User: The target is a DUF6894 domain-containing protein, or possibly one domain of it: MKRYFFDLRDGDELTPDDEGLELSTMEAVQEEAARSLADMARDASRRPHNGAGHRMAIEVRDDTGPVLQAKFTFQIDRLKH

The starting antibody Fv, numbered sequentially along its heavy (H:) and light (L:) chains, is: VH: EVQLQQSGAELVRPGASVKLSCTASGFTDTILYIHWVKQRPEQGLEWIGRINIDSGKAEYDPSFQGKATITADTSSNTAYLELSSLTSEDTAVYYCTRRRHSTYRFFAYWGQGTSVTVSS VL: DIQMTQSPASLSASVGETVTITCRASGNIYSYLAWYQQKQGKSPQLLVYNADNLADGVPSRFSGSGSGTQYSLKINSLQPEDFGSYYCQHYHLGKPRTFGGGTKLEVK

Here is the predicted structure of the unmutated complex.
Amino acid sequence: MKRYFFDLRDGDELTPDDEGLELSTMEAVQEEAARSLADMARDASRRPHNGAGHRMAIEVRDDTGPVLQAKFTFQIDRLKH
Amino acid sequence: EVQLQQSGAELVRPGASVKLSCTASGFTDTILYIHWVKQRPEQGLEWIGRINIDSGKAEYDPSFQGKATITADTSSNTAYLELSSLTSEDTAVYYCTRRRHSTYRFFAYWGQGTSVTVSS
Amino acid sequence: DIQMTQSPASLSASVGETVTITCRASGNIYSYLAWYQQKQGKSPQLLVYNADNLADGVPSRFSGSGSGTQYSLKINSLQPEDFGSYYCQHYHLGKPRTFGGGTKLEVK
Repeated sequence: MKRYFFDLRDGDELTPDDEGLELSTMEAVQEEAARSLADMARDASRRPHNGAGHRMAIEVRDDTGPVLQAKFTFQIDRLKH
Repeated sequence: EVQLQQSGAELVRPGASVKLSCTASGFTDTILYIHWVKQRPEQGLEWIGRINIDSGKAEYDPSFQGKATITADTSSNTAYLELSSLTSEDTAVYYCTRRRHSTYRFFAYWGQGTSVTVSS
Repeated sequence: DIQMTQSPASLSASVGETVTITCRASGNIYSYLAWYQQKQGKSPQLLVYNADNLADGVPSRFSGSGSGTQYSLKINSLQPEDFGSYYCQHYHLGKPRTFGGGTKLEVK
């Protein structure tokens, strides 16, 4: 068991995880990051689009520093038909 | 799924102490923190503090320093709230609660509450 | 610290009516706001998270909205089971997680 912190990145805004989760495998860390990112992506689809691409990430760290990140870029390009 | 089972109602006298428990079960992840919340009759919710179940380290709202002591037993996934020097203002329902996972920092799981009545 | 001001403190309404409860933060909370429902004698239950996302199993007659410092919970076509207390809560980064004062929704 090792403690991992799942920071939320929304563009340039970072929301540090002040609690963390103890997980025993890197697979579990990846699954949690992916699940959290999926929730963020679902929530982002409900917000007004500002015309530029929207970059989001879950940035995972342990006590020694960065471990991995999961990224999502949401962009709508209008194509006249 | 995750359940937070709290101990039973308490009827206590002023000046005494009481220790409430909250046991977590049915979860698929390791619980790091259990939070405690107070609700006086016909009043709102007040955050008391939280404890890291594994490390036993607790953090308190300043208004509960000296009133509340939060401890844990890692082997049973149980958190405890001890209230000391009880007065009528401590008469309340006490809830334990936790967040679901990293993205959802709100309280997704709540215990059923423990009623504490302080009467002379 | 961010203070949450919830209004009204109490509200009387009839089944079938539409009601709105508001929550104002003393500073920007960037939509990190949840709404809880608490029925008499029960624990709080999550209704809305991140200002406008319904929790699983919550009926579509509930909706949340707002941004910055101003947030609302709307209940369309009230049902008998909707009466009880409602609380907002912010969870913005680096600030205490605080609750609004609550709104008691009573049958008229």

Reply: Every structure and effect here is a computed prediction, with no binding measurements behind it.

User: The first round swaps R to Y at position H:99 and D to Q at L:52. H:R99, in CDR-H3, forms salt bridges with target D17 and E19; L:D52 has no steady contact. Should I expect a boost in binding?

Reply: No, expect little change, so the starting design remains the parent sequence. H:Y99 hydrogen-bonds to target E19 and L:Q52 grazes target R47. New heavy-chain hydrogen bonds to the target backbone may offset the lost salt bridges.

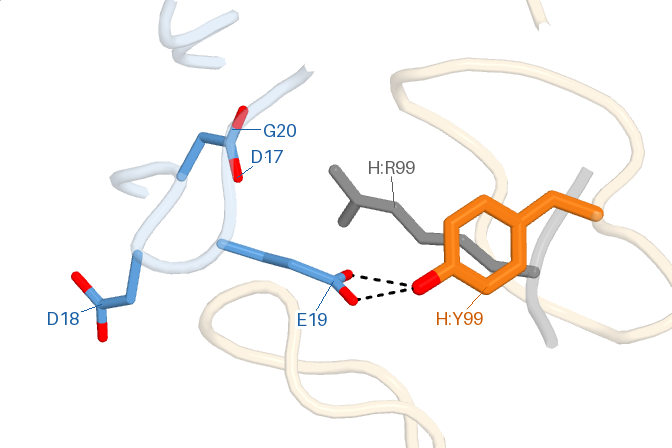
R to Y at H:99 near target D17 and E19, with the old side chain gray, the new one orange and target residues blue. Only one of the repeated predictions is pictured each time, with dashes for its possible hydrogen bonds; only those that persist from model to model count as bonds in the text.

User: Would R to S at H:99, replacing that same arginine, strengthen the grip?

Reply: No, the predicted grip weakens, and the model cannot place the binder reliably. Serine is probably too short to reach the acidic loop as arginine and tyrosine do.

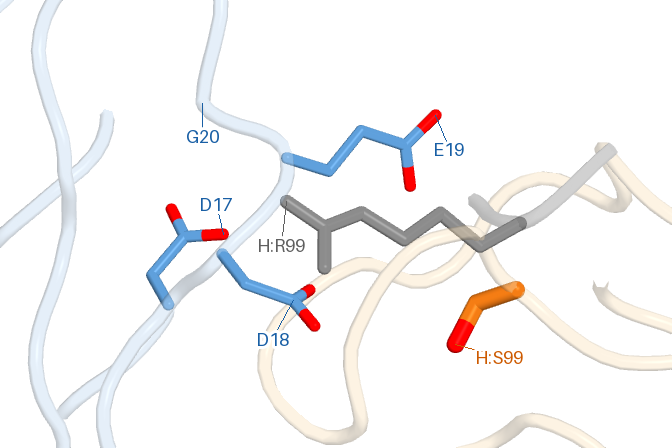
R to S at H:99, with target D17 through G20.

User: L:Y30, in CDR-L1, only brushes target E13. Any binding penalty from Y to Q there?

Reply: None; it's a predicted bonus, and joins the parent sequence. L:Q30 hydrogen-bonds to E13, its amide plausibly suiting the carboxylate in this pose.

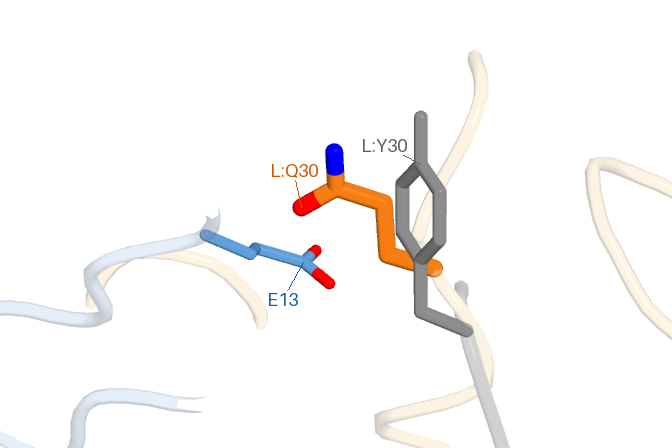
Y to Q at L:30, beside target E13.

User: Should I expect a boost from R to G at H:99, N to D at L:53 and G to R at L:94? H:R99 holds the acidic loop, L:N53 rests against target D43, and L:G94 has no steady partner.

Reply: No, expect a decline, with no dependable pose. Lost salt bridges and an acid placed near D43 could both hurt, but the swaps aren't separated.

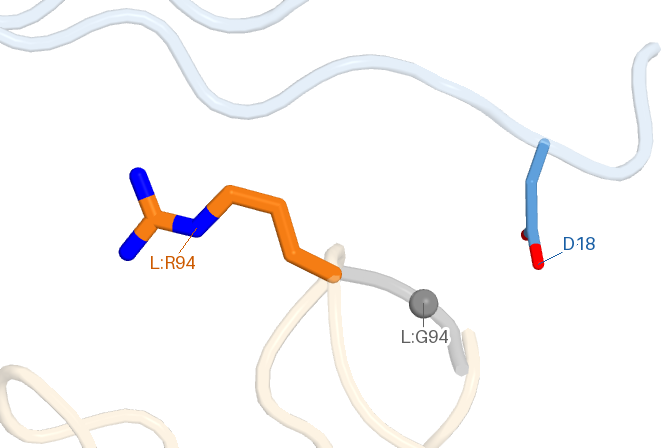
G to R at L:94, overlaid on the parent's pose near target D18.

User: Would N to E at H:52, Y to W at L:32 and H to F at L:92 tighten the hold? H:N52 skims target R3, L:Y32 hydrogen-bonds to target T15, and L:H92 makes no lasting contact.

Reply: Yes, modelled binding strengthens, and all three carry forward. H:E52 forms a salt bridge with R3, L:W32 lies against target L8, and L:F92 stays out of contact. Charge pairing and hydrophobic burial may both help, though no single swap earns the credit.

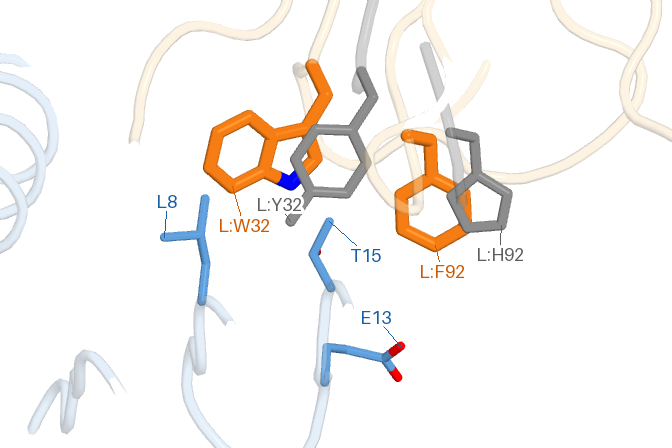
Y to W at L:32 and H to F at L:92, with target L8, E13 and T15.

User: Any penalty from Y to I at H:33, whose CDR-H1 ring lies against target E19?

Reply: Yes, a large predicted penalty. The pose shifts, H:I33 meets target L21, and H:L32 loses target R3 and L21. The ring probably helps seat the heavy chain.

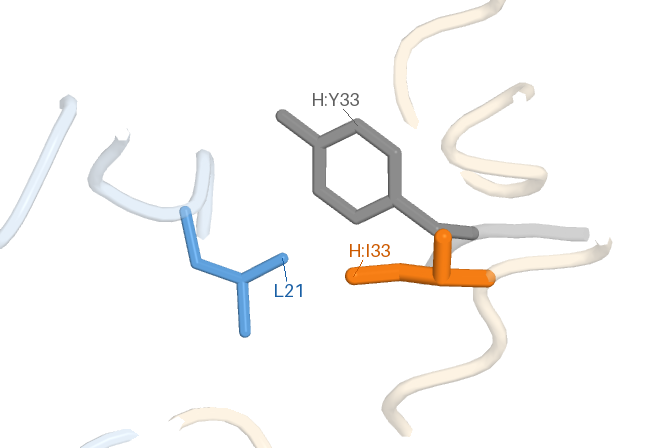
Y to I at H:33 near target L21, with the old binder overlaid on the new pose.

User: Should I expect T to K at H:103 and Y to R at H:104 to boost binding? H:T103 hydrogen-bonds to target S36, and H:Y104 to target D43 and the D39 backbone.

Reply: No, a decline is likely. H:K103 pairs with D39 and H:R104 bonds to the target F6 backbone, but these apparently cannot replace the original fit along the helix.

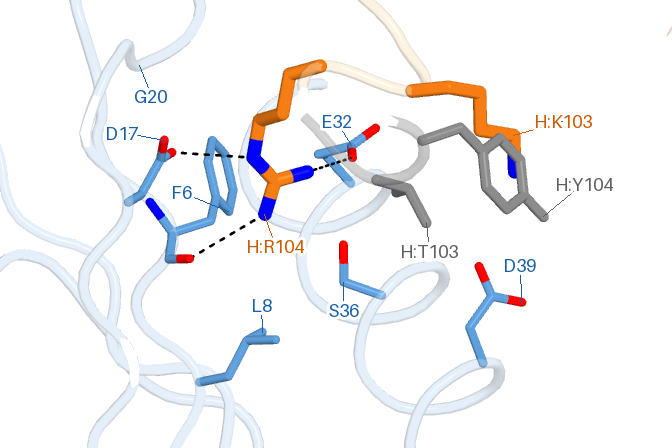
T to K at H:103 and Y to R at H:104, with the old binder overlaid on the new pose near target F6, S36 and D39.

User: L:Q30 is hydrogen-bonded to target E13. Would Q to Y there, restoring the original residue, strengthen the grip?

Reply: Yes, predicted binding strengthens, and tyrosine returns to the parent sequence. In a shifted pose, it nestles against target L8 and M40 and hydrogen-bonds to target D10. The swaps kept in round five may have changed which residue suits this spot.

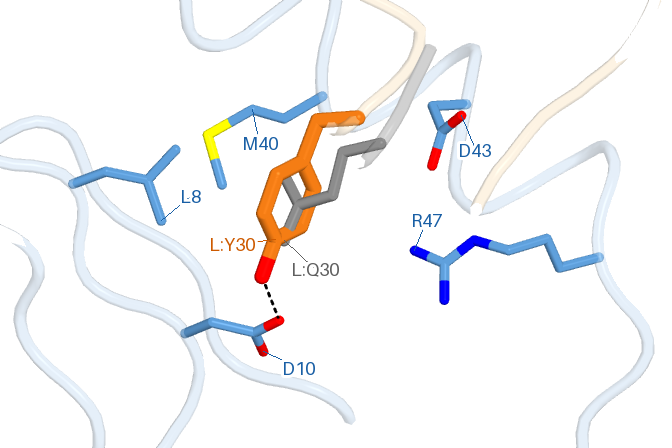
Q to Y at L:30 near target L8, D10 and M40, with the old binder overlaid on the new pose.

User: Any penalty from Y to D at H:33, R to N at H:105 and Y to H at L:30? The old residues contact target E19, D17 and the L8/D10/M40 patch, respectively.

Reply: Yes, a heavy computed penalty, and no reliable pose emerges. Adding an acid and removing an arginine plausibly clashes with the acidic loop, though the blame can't be divided.

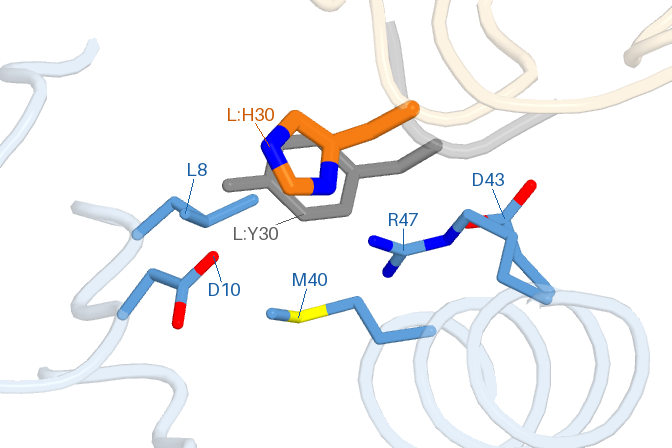
Y to H at L:30, overlaid on the parent's pose near target L8, D10 and M40.

User: L:L93, in CDR-L3, leans on target D17. Should I expect a boost from L to G there?

Reply: No, expect a steep decline. L:G93 only grazes target T15, while L:Y30 loses target L8 and L:W32 loses target M40. Leucine may brace this particular pose.

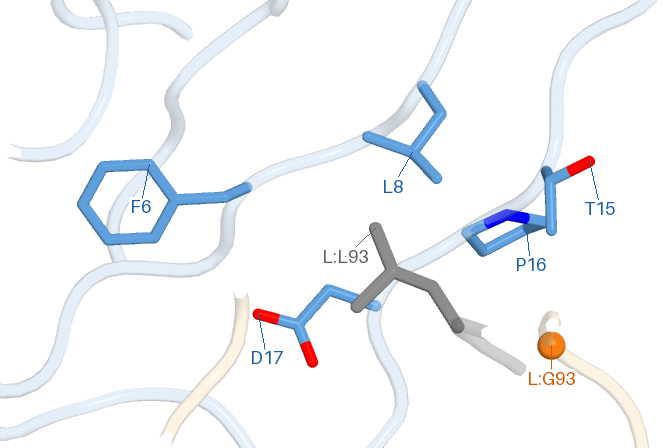
L to G at L:93, with target L8, T15 and D17.

User: Would H to S at H:101 together with L to G at L:93 strengthen the hold? H:H101 hydrogen-bonds to the target E22 backbone, and L:L93 still touches D17.

Reply: Yes, the modelled hold strengthens, and both swaps are kept. Neither new residue makes much contact, but the pose shifts, letting H:R99 pair with target D17 and H:T30 meet E22. Since glycine alone fares badly, serine makes the difference here, perhaps by giving CDR-H3 room to resettle.

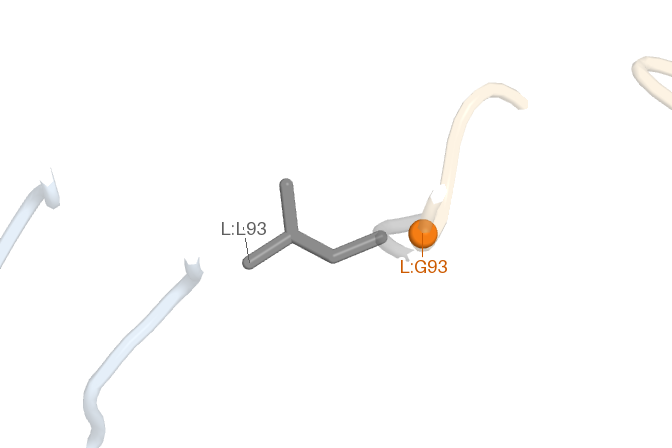
L to G at L:93, with the old binder overlaid on the new pose and no target residue close enough to draw.

User: Any penalty from E to S at H:52, R to V at H:99 and S to Y at H:102? H:E52 pairs with target R3, H:R99 with target D17 and E19, and H:S102 touches target F6 and E32.

Reply: Yes, a large one is predicted. The pose moves, and H:Y102 touches target F6, D17, G20, L21 and E32, but H:S52 and H:V99 make little or no contact. The lost salt bridges probably outweigh the ring's gains.

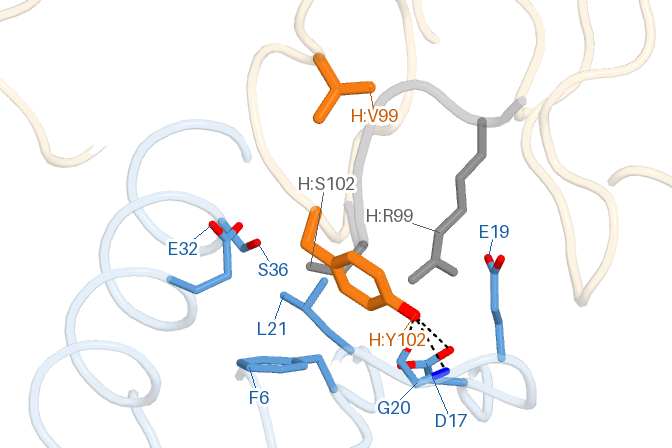
S to Y at H:102 and R to V at H:99, with target F6, D17, E19 and E32.

User: Should I expect R to T at H:105 to boost binding? The arginine hydrogen-bonds to the backbone of target F6, T15 and P16.

Reply: No, expect a sharp drop. H:T105 has no steady contact, and H:S102 and H:T103 lose their hydrogen bonds to the target helix. Arginine's reach seems to anchor the whole loop.

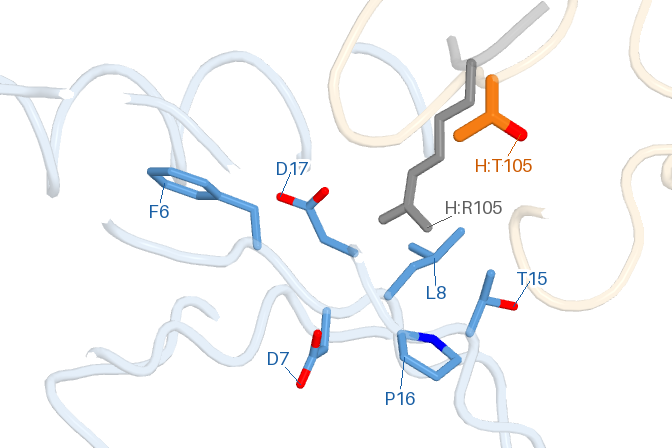
R to T at H:105, with target F6, T15 and P16.

User: Would L to Q at H:32, D to H at H:54 and W to V at L:32 strengthen the grip? H:L32 covers target R3 and G20 through E22, H:D54 sits near like-charged E22, and L:W32 touches target L8 and T15.

Reply: No, the predicted grip weakens greatly. The pose shifts, H:Q32 keeps only E22, H:H54 hardly reaches it, and L:V32 loses contact. Lost hydrophobic packing likely outweighs any relief of repulsion.

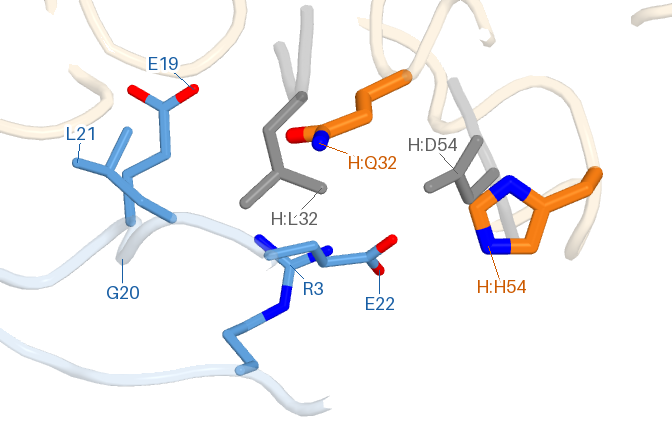
L to Q at H:32 and D to H at H:54, with target R3, L21 and E22.

User: Any penalty from Y to M at L:30, which now just brushes target E13?

Reply: None predicted, and no bonus either, so tyrosine stays. L:M30 rests against E13, while H:T30 loses target E22 and H:Y104 its bond to the target D39 backbone, perhaps an even trade.

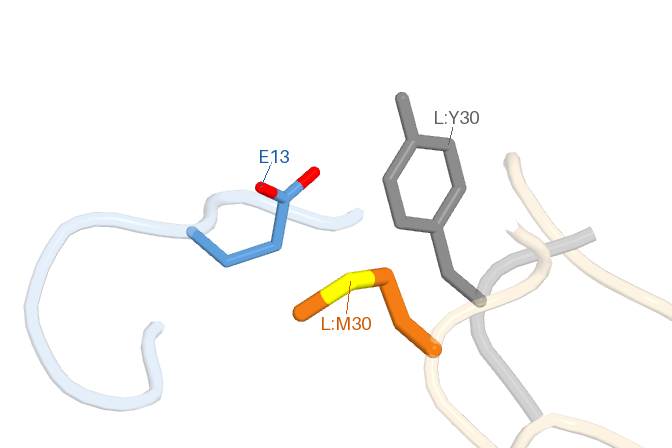
Y to M at L:30, beside target E13.

User: Which design comes out best, and what does this target want?

Reply: The round-eleven design, predicted to bind far better than the start, with a confidently modelled interface: VH: EVQLQQSGAELVRPGASVKLSCTASGFTDTILYIHWVKQRPEQGLEWIGRIEIDSGKAEYDPSFQGKATITADTSSNTAYLELSSLTSEDTAVYYCTRRRSSTYRFFAYWGQGTSVTVSS VL: DIQMTQSPASLSASVGETVTITCRASGNIYSWLAWYQQKQGKSPQLLVYNADNLADGVPSRFSGSGSGTQYSLKINSLQPEDFGSYYCQHYFGGKPRTFGGGTKLEVK

It carries H:E52, H:S101, L:W32, L:F92 and L:G93.

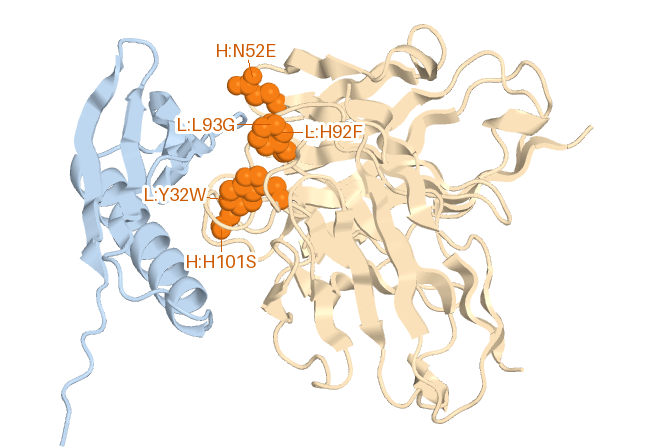
The final complex, target pale blue and binder pale orange, with side chains that differ from the start as orange spheres.

The predictions favor positive charge around target D17 through E19, supplied by H:R50, H:R99 and L:R97, although tyrosine at H:99 is tolerated in one pairing. They favor arginine at H:105 to reach the target backbone, and an acid at H:52 facing target R3. The preferred packing uses leucine at H:32 and aromatics at H:33 and L:32, while small polar H:S102 and H:T103 join H:Y104 along the target helix.

They disfavor short side chains at H:99 or H:105, losing the H:33 ring, and making H:103 and H:104 basic together. The preference at L:30 depends on the pose, and glycine at L:93 is favored only alongside serine at H:101.